Biochemist: Which surface does this nanobody cover? The target is a Roadblock/LC7 domain-containing protein from Hymenobacter.

Target sequence: MSAATSQPEKVIQLIKAELPGLRVVAAIDVASGKCLASYCRPRAPAAEWVAEHHATTVRQQQLALQAWPGRPEQLTDMLIPMRRHLHLLRVARKGEWFVYLAVKADELSLALAREVLRMAMKRAGC

Starting nanobody: DVQLVESGGGLVQPGGSLRLSCAASESLSRLGNMAWYRQGPGEQRELVAVIRSDGTPIYADSVKGRFTISRDNAKNMVYLLMSNLRPEDTAVYYCNRFLYGPWGQGTQVTVSS

The two are predicted to dock like this:
């Protein structure tokens, strides 16, 4: 019998249900770059294929924040709007994994995409 | 169980206006963020607008500047004021708690010349 749905799986399910036109969503371990859970539409790049590259980006930003003086800061979001696509990611509260999301720029506004990601992670407890 | 009942749809000419209403069976303060969605003929359901519990609205690009989402916590009502309607706004419109399913029956909006 399957146990409770993991936090990564729950986030993927919430976002997929909310955004049926979603191209790619993946939960990725920051340290290893392993894909913990994902969903891809047919003909979209597999989340595993790009997971290591996204994890490298997150690790570099976290390192950059360690060099910043003052109170500790945590990376929360990276928002990467492009000509035809919108990529964004949000780091879980403990900083150990993140959720990456890709949609077409003409199908979802940045503001709505960010809110979907934020609230899905909040509801999953991360 | 929360019941959400949409109303106010209808047939309207391009450039016209409609106000959709969503009546909630319990306190909007407890329900939190509310949203309007729509599904056009042969299309997937899309998120149209979110109204946060603090009243902050967030819109899809296709409706920004034409639609206004609002909430009246005293009356347990969520509204979608649609202005300058276009044929591509033709859809069944659904009200729900943001990030909750399943969906109700919705209210039909038809914009035809």
């Amino acid at each position: 019998m399957s146990a409770a749905t993991s936090q990564p799986e729950k986030v993927i399910q919430l976002i997929k249900a909310e955004l049926p036109g979603l191209r790619v969503v993946a939960a990725i371990d920051v340290a290893s770059g392993k894909c913990l859970a994902s969903y891809c539409r047919p003909r979209a790049p597999a989340a595993e294929w790009v997971a290591e590259h996204h994890a490298t980006t997150v690790r570099q930003q976290q390192l950059a924040l360690q060099a910043w003086p003052g109170r500790p800061e945590q990376l929360t979001d990276m928002l990467i709007p492009m000509r035809r696509h919108l990529h964004l990611l949000r780091v879980a509260r403990k900083g150990e994994w993140f959720v990456y999301l890709a949609v077409k720029a003409d199908e979802l506004s940045l503001a709505l995409a960010r809110e979907v990601l934020r609230m899905a992670m909040k509801r999953a407890g991360c | 169980d929360v019941q959400l009942v949409e109303s106010g749809g209808g047939l309207v000419q391009p450039g016209g206006s409609l106000r959709l209403s969503c009546a909630a069976s319990e306190s909007l303060s407890r329900l939190g963020n509310m949203a309007w969605y729509r599904q056009g003929p042969g299309e997937q359901r899309e998120l149209v607008a979110v109204i946060r519990s603090d009243g902050t609205p967030i819109y899809a690009d296709s409706v920004k500047g034409r639609f206004t989402i609002s909430r009246d916590n005293a009356k347990n009502m969520v509204y979608l004021l649609m202005s300058n309607l276009r044929p591509e706004d033709t859809a069944v419109y659904y009200c729900n708690r943001f990030l909750y399913g399943p969906w109700g029956q919705g209210t039909q909006v038809t914009v035809s010349s």

Structural biologist: A mostly helical face, where the target's nonpolar L112, V116 and M119 lie among the charged E18, E115, R118 and R123. The nanobody's CDR2 sits around L112 and E115, its CDR3 around M119, and its framework reaches E18, P20 and L112. Every structure and binding effect here is computed, not measured. Each trial mutates the parent, meaning the best design so far.

Biochemist: Tell me if L99I with Y100F compromises binding.

Structural biologist: Yes, predicted binding is severely compromised. In the parent's CDR3, L99 rests against the target's E18, M119 and A120, and Y100 against R123. The variant cannot be placed reliably on the target, so neither mutation can be singled out.

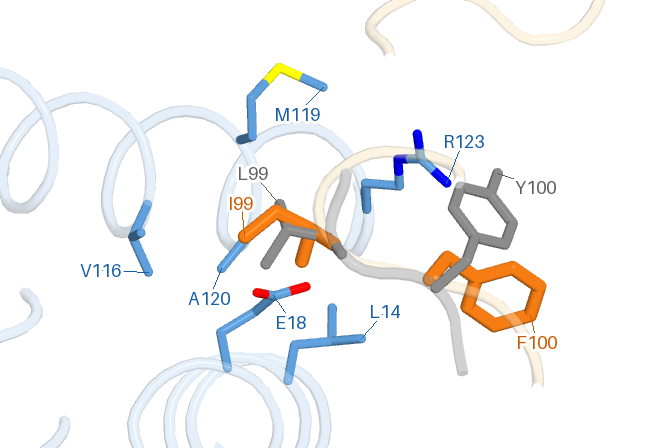
L99I and Y100F by the target's M119 and R123, with old side chains gray, new ones orange and target residues blue. Each close-up shows one of several predicted models, with close polar atoms joined by dashes; the text goes by what most predictions agree on, which may be fewer bonds.

Biochemist: Verdict on F98Y with Y100E?

Structural biologist: Highly detrimental, by prediction. The parent's F98 lies across the target's E18, E115, V116 and M119. Adding a hydroxyl there and an acid nearby may suit this greasy, partly acidic patch poorly, but no dependable pose emerges to confirm it.

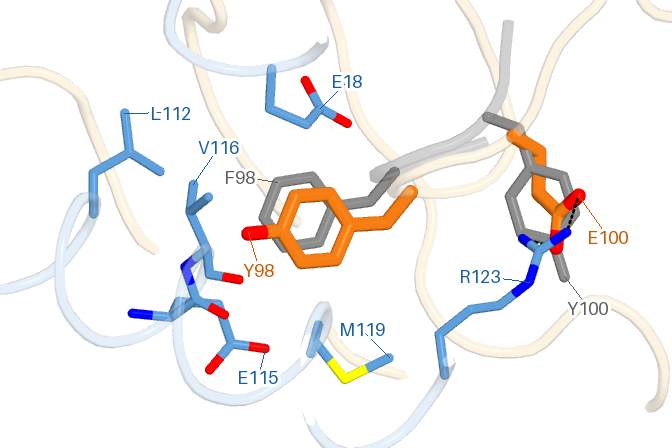
F98Y and Y100E with the target's E18, E115, M119 and R123.

Biochemist: In which direction does Y59R push binding?

Structural biologist: Steeply downward, in the model. Y59, in CDR2, hydrogen-bonds through its backbone to the target's S109. Arginine could make the same bond, so that contact alone doesn't explain why the pose becomes uncertain.

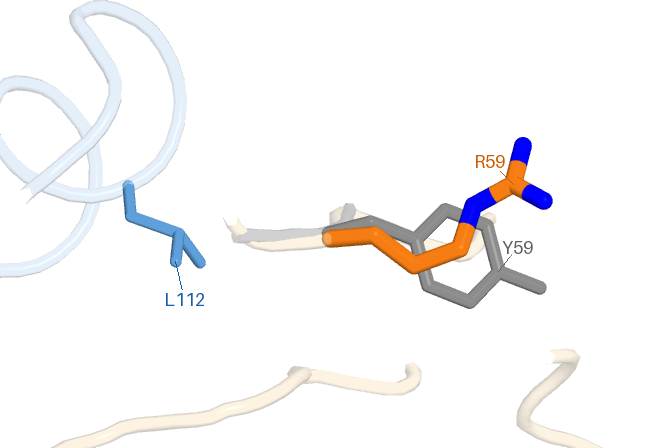
Y59R near the target's L112.

Biochemist: Tell me if R52K with I58A compromises binding.

Structural biologist: Yes, it is predicted to suffer badly, with no clear binding mode. In CDR2, R52 forms a salt bridge with the target's E115, while I58 covers A111, L112 and E115. Lysine keeps the charge but alters its geometry, and alanine removes nonpolar bulk. Either could matter.

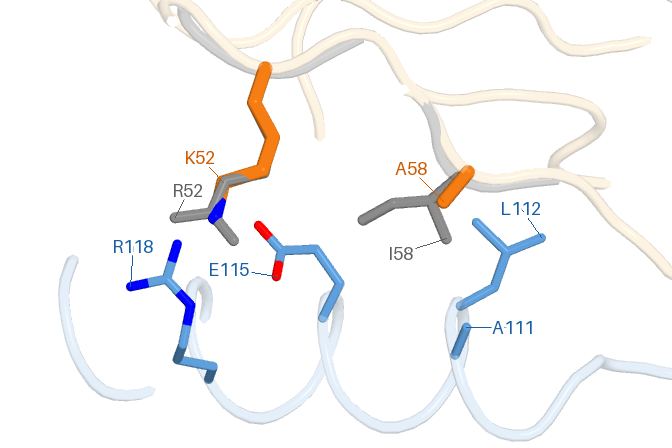
R52K and I58A laid onto the parent's pose, by the target's A111, L112, E115 and R118.

Biochemist: Verdict on Y100H?

Structural biologist: Beneficial, the prediction says, and this becomes the parent. Like tyrosine, histidine leans on the target's R123, but it adds a hydrogen bond. An unprotonated ring nitrogen can accept one from arginine, which plausibly explains the gain.

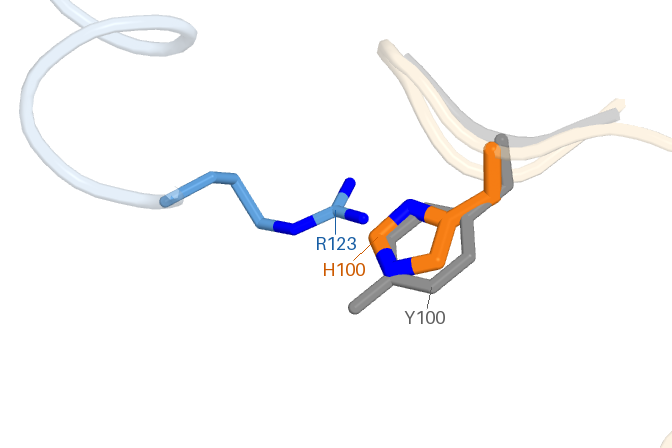
Y100H beside the target's R123.

Biochemist: In which direction do I58L and Y59N push binding?

Structural biologist: Downward, as computed. N59 keeps the backbone bond to the target's S109. L58 still meets L112 and E115 but loses A111, so leucine's different branching may fit less well, though the mutations aren't separated.

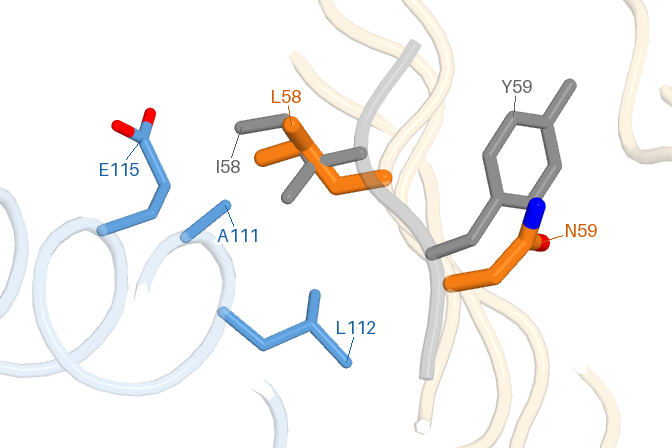
I58L and Y59N with the target's A111, L112 and E115.

Biochemist: Tell me if F98L with L99I compromises binding.

Structural biologist: It doesn't; it strengthens predicted binding, and both mutations join Y100H in the parent. L98 keeps the target's E115 and M119, gives up E18 and V116, and gains a backbone hydrogen bond to R123. I99 retains leucine's contacts and also packs against L14 and R123. The nanobody's H100 shifts its packing from R123 to L14, while its R97 settles against R123 despite their like charges. The loop seems to reseat as a whole. L99I also appeared in the first trial's loss, so its neighbors probably matter.

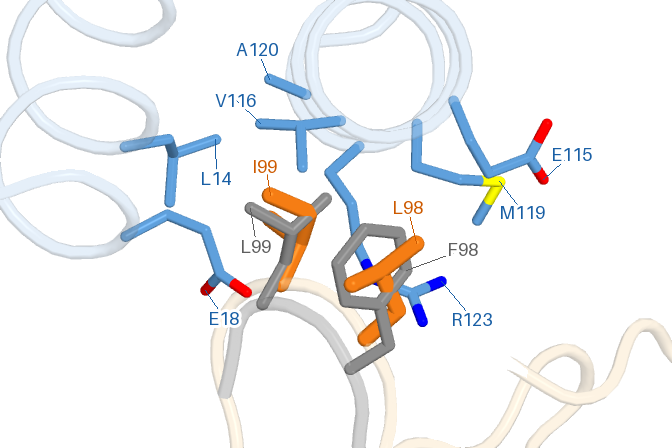
F98L and L99I among the target's L14, E18, E115, M119 and R123.

Biochemist: Verdict on Y59R in this parent?

Structural biologist: Detrimental again, by prediction. The backbone bond to the target's S109 disappears, and arginine only grazes S109 and L112. Tyrosine may help hold that backbone in position.

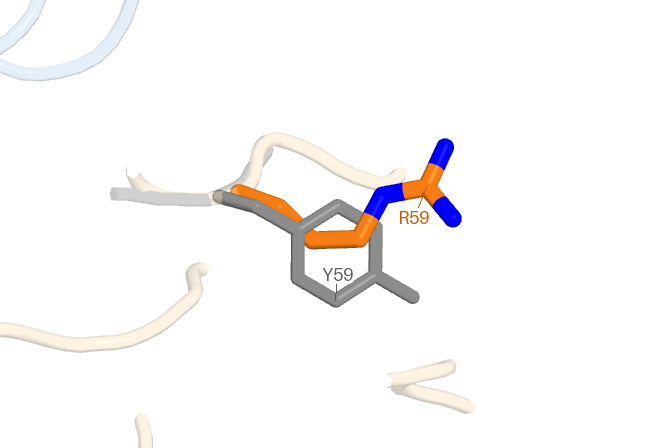
Y59R, with no target residue close enough to draw.

Biochemist: In which direction do V50L and L98V push binding?

Structural biologist: Nowhere much; modelled binding stays put, and so does the parent. In CDR2, L50 keeps the target's L112 and adds E115. V98 holds only M119, losing E115 and the bond to R123, while the nanobody's H100 gains hydrogen bonds to A17 and E18. Gains and losses may cancel.

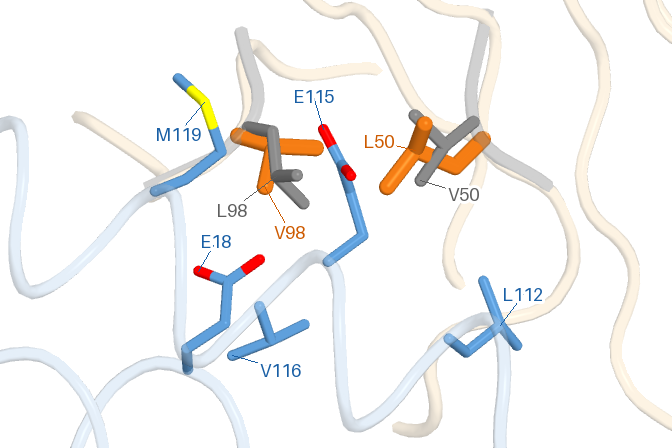
V50L and L98V with the target's L112, E115 and M119.

Biochemist: Tell me if S53G compromises binding.

Structural biologist: No, predicted binding is essentially intact, though the mutation isn't kept. Neither residue at this CDR2 position touches the target steadily, and a new contact between the nanobody's N33 and the target's M119 brings no evident benefit.

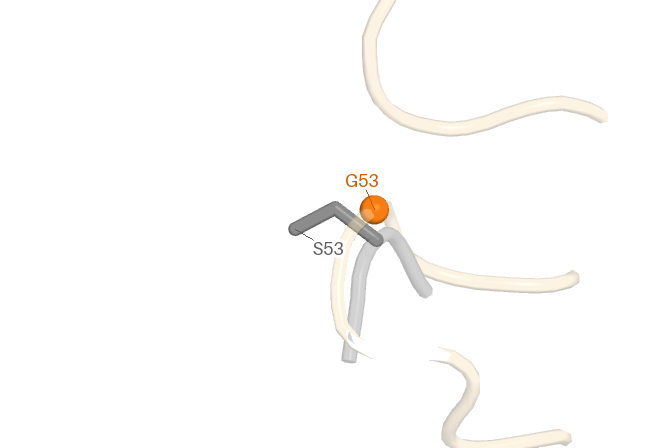
S53G, with no target residue near enough to show.

Biochemist: Verdict on L31V with L98N?

Structural biologist: Strongly detrimental in the model, which finds no trustworthy pose. L31, in CDR1, only brushes the target's R123, whereas L98 sits against E115 and M119. A polar amide facing methionine is the likelier problem, although it isn't tried alone.

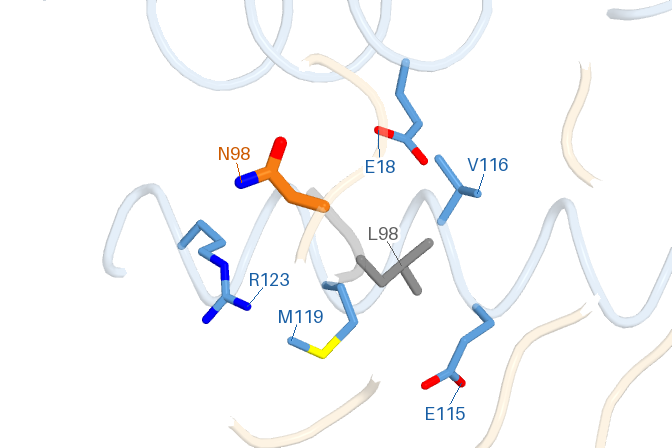
L98N laid onto the parent's pose, by the target's E115, V116 and M119.

Biochemist: In which direction do I58F and I99N push binding?

Structural biologist: Far downward, as predicted, leaving the placement uncertain. I58 normally covers the target's A111 and L112, and I99 its L14, M119 and A120. Phenylalanine may crowd the first patch, and asparagine may be too polar for the second.

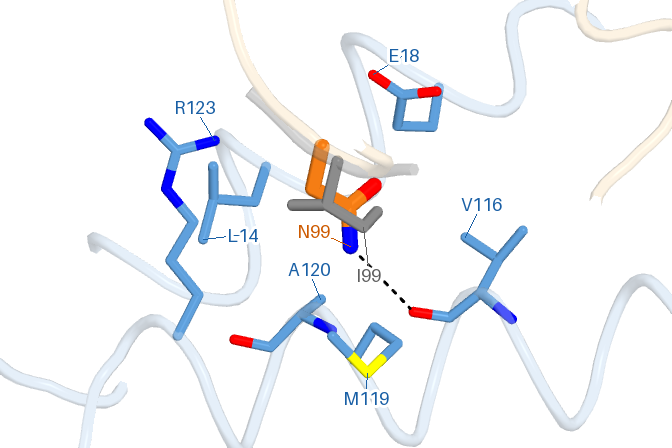
I99N amid the target's L14, E18, M119 and A120.

Biochemist: Tell me if Y59I with I99P compromises binding.

Structural biologist: Yes, binding is expected to weaken. I59 loses the backbone bond to the target's S109. P99 keeps much of the packing but loses L14 and the backbone bond to R123, perhaps because proline is short and constrains the loop. Either mutation could be responsible.

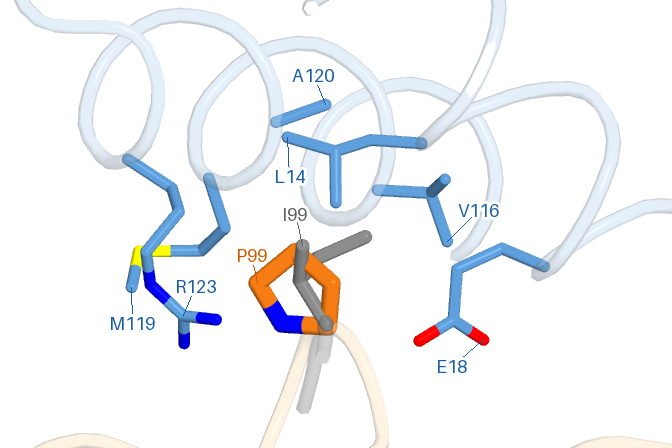
I99P with the target's L14, M119, A120 and R123.

Biochemist: Verdict on L98G with I99G?

Structural biologist: Severely detrimental, as computed, with no settled pose. Glycines remove the side chains covering the target's L14, M119 and A120, and probably loosen CDR3 as well.

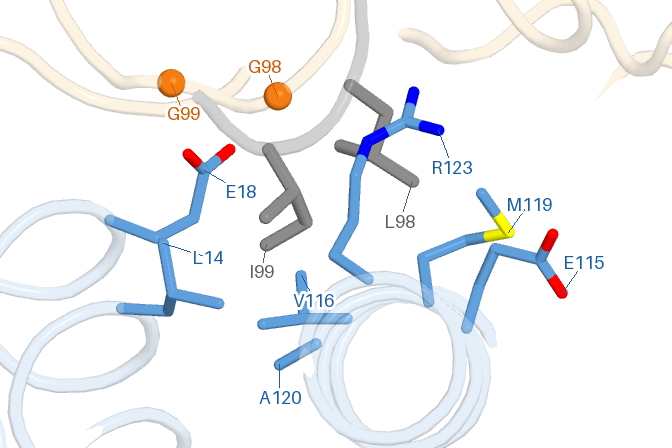
L98G and I99G laid onto the parent's pose, by the target's L14, M119 and A120.

Biochemist: In which direction does Y59A push binding?

Structural biologist: Downward, by prediction. Like arginine, alanine merely skims the target's S109 and L112 and loses the backbone bond. Such different replacements behaving alike suggests that the cost lies in removing tyrosine.

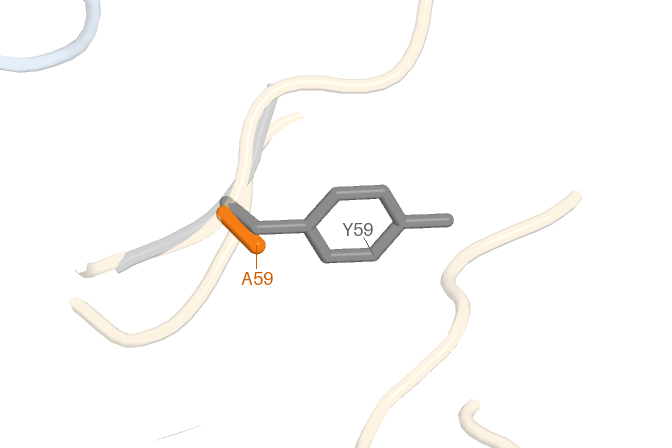
Y59A, with no target residue within drawing range.

Biochemist: Tell me if I58V compromises binding.

Structural biologist: Yes, modelled binding is weaker. Valine still meets the target's A111, L112 and E115, though the nanobody's N33 loses its hydrogen bond to E115. The shorter side chain may fill the space less snugly, but its own contacts don't reveal a cause.

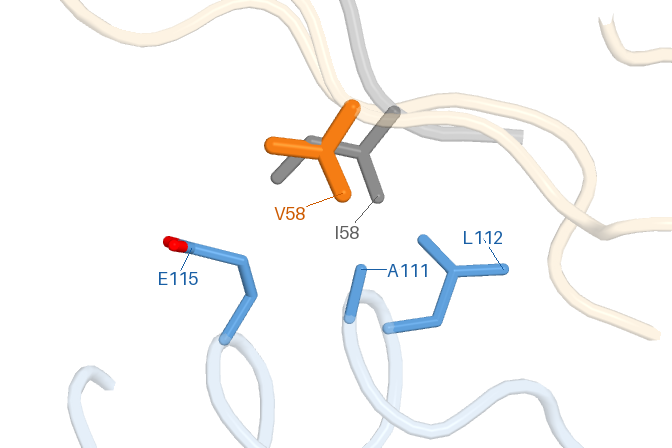
I58V against the target's A111, L112 and E115.

Biochemist: Verdict on I99Q?

Structural biologist: Very detrimental, the prediction says. Glutamine gains hydrogen bonds to the target's backbone at V116 and A120 but stops packing against M119 and R123, and the neighboring L98 loses E115. Those bonds apparently cannot repay the lost packing and the cost of stripping water from an amide.

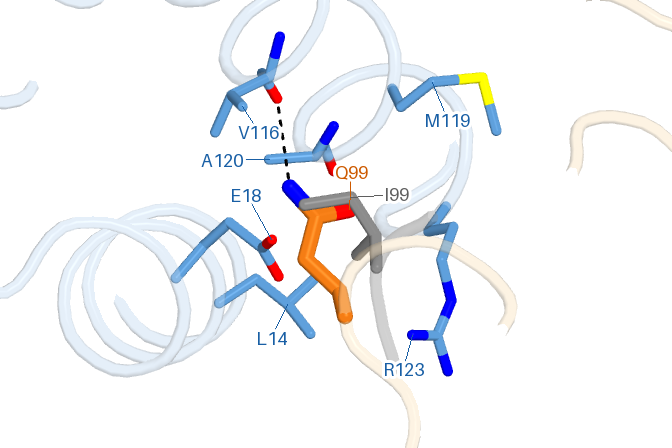
I99Q among the target's V116, M119, A120 and R123.

Biochemist: In which direction do S29F and N33D push binding?

Structural biologist: Upward, in the model, and both CDR1 mutations enter the parent. Position 29 makes no lasting target contact before or after. D33 trades asparagine's hydrogen bond to the target's E115 for a salt bridge with R118 and contact with M119, while the nanobody's L98 and I99 both pick up V116. The bridge plausibly outweighs repulsion from nearby E115, but F29 may contribute indirectly.

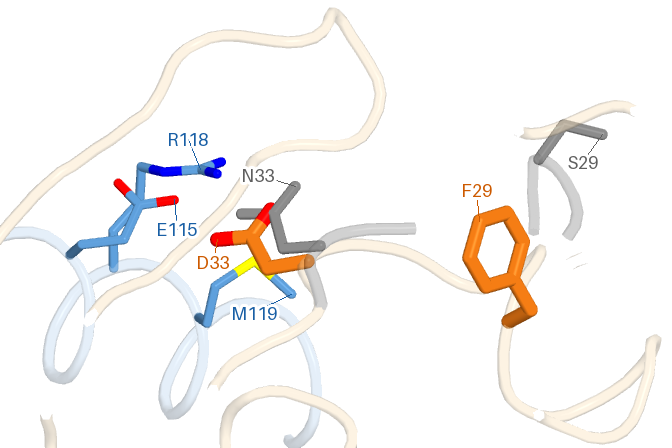
S29F and N33D, with the target's E115, R118 and M119.

Biochemist: Tell me if R97D with I99H compromises binding.

Structural biologist: Yes, predicted binding falls sharply. The nanobody's R97 lies near the target's R123, so an acid looks attractive on paper. But histidine puts a polar ring where I99 nestles among L14, V116, M119 and A120. With no credible pose, the charge reversal can't be judged separately.

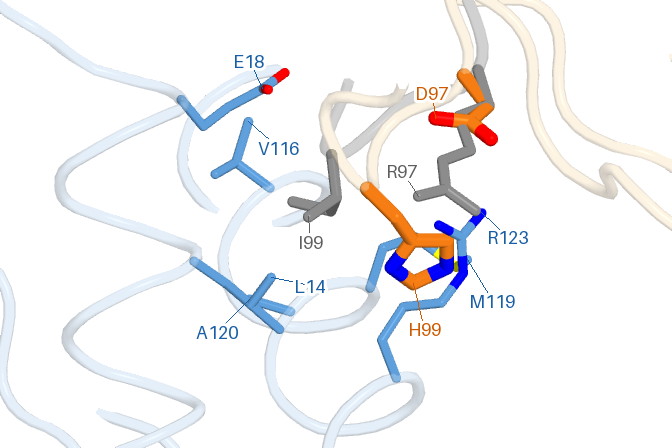
R97D and I99H laid onto the parent's pose, by the target's L14, M119 and R123.

Biochemist: Which design comes out best overall?

Structural biologist: The one carrying S29F, N33D, F98L, L99I and Y100H. It is predicted to bind far better than the starting nanobody, and its interface is modelled with confidence.

Final sequence: DVQLVESGGGLVQPGGSLRLSCAASESLFRLGDMAWYRQGPGEQRELVAVIRSDGTPIYADSVKGRFTISRDNAKNMVYLLMSNLRPEDTAVYYCNRLIHGPWGQGTQVTVSS

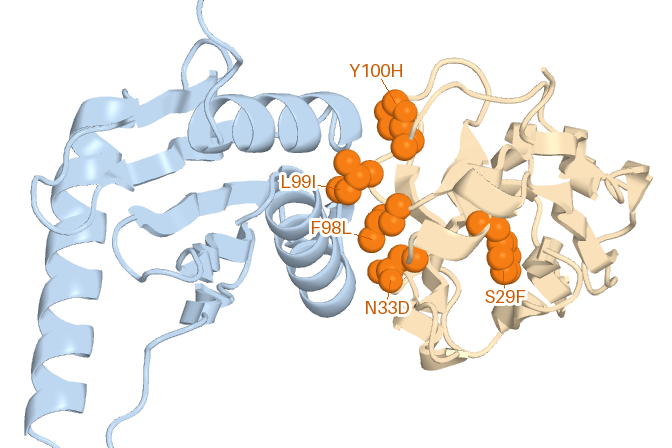
The whole final complex, with the target pale blue, the nanobody pale orange and side chains that differ from the start as orange spheres.

Biochemist: So what does this target want from a binder?

Structural biologist: The predictions favor branched, nonpolar side chains in CDR3: leucine at 98 over the target's V116 and M119, and isoleucine at 99 reaching L14 and A120 too. They also favor histidine at 100, whose partners shift as its surroundings change. In the final design it hydrogen-bonds to the target's A17 and E18.

In CDR2 they favor isoleucine at 58 against the target's A111 and L112, and tyrosine at 59, with its backbone bonded to S109. Complementary charges sit alongside, the nanobody's R52 pairing with E115 and its D33 with R118, though neither position is changed alone. The framework's Y37 and L47 meet the target's E18 and L112 respectively, but are never varied.

The clearest things to avoid are glutamine at 99, shortening I58 and replacing Y59. Paired mutations also argue against polar residues or glycine at 98 and 99. On this face, extra hydrogen bonds appear to help when the nonpolar packing is preserved.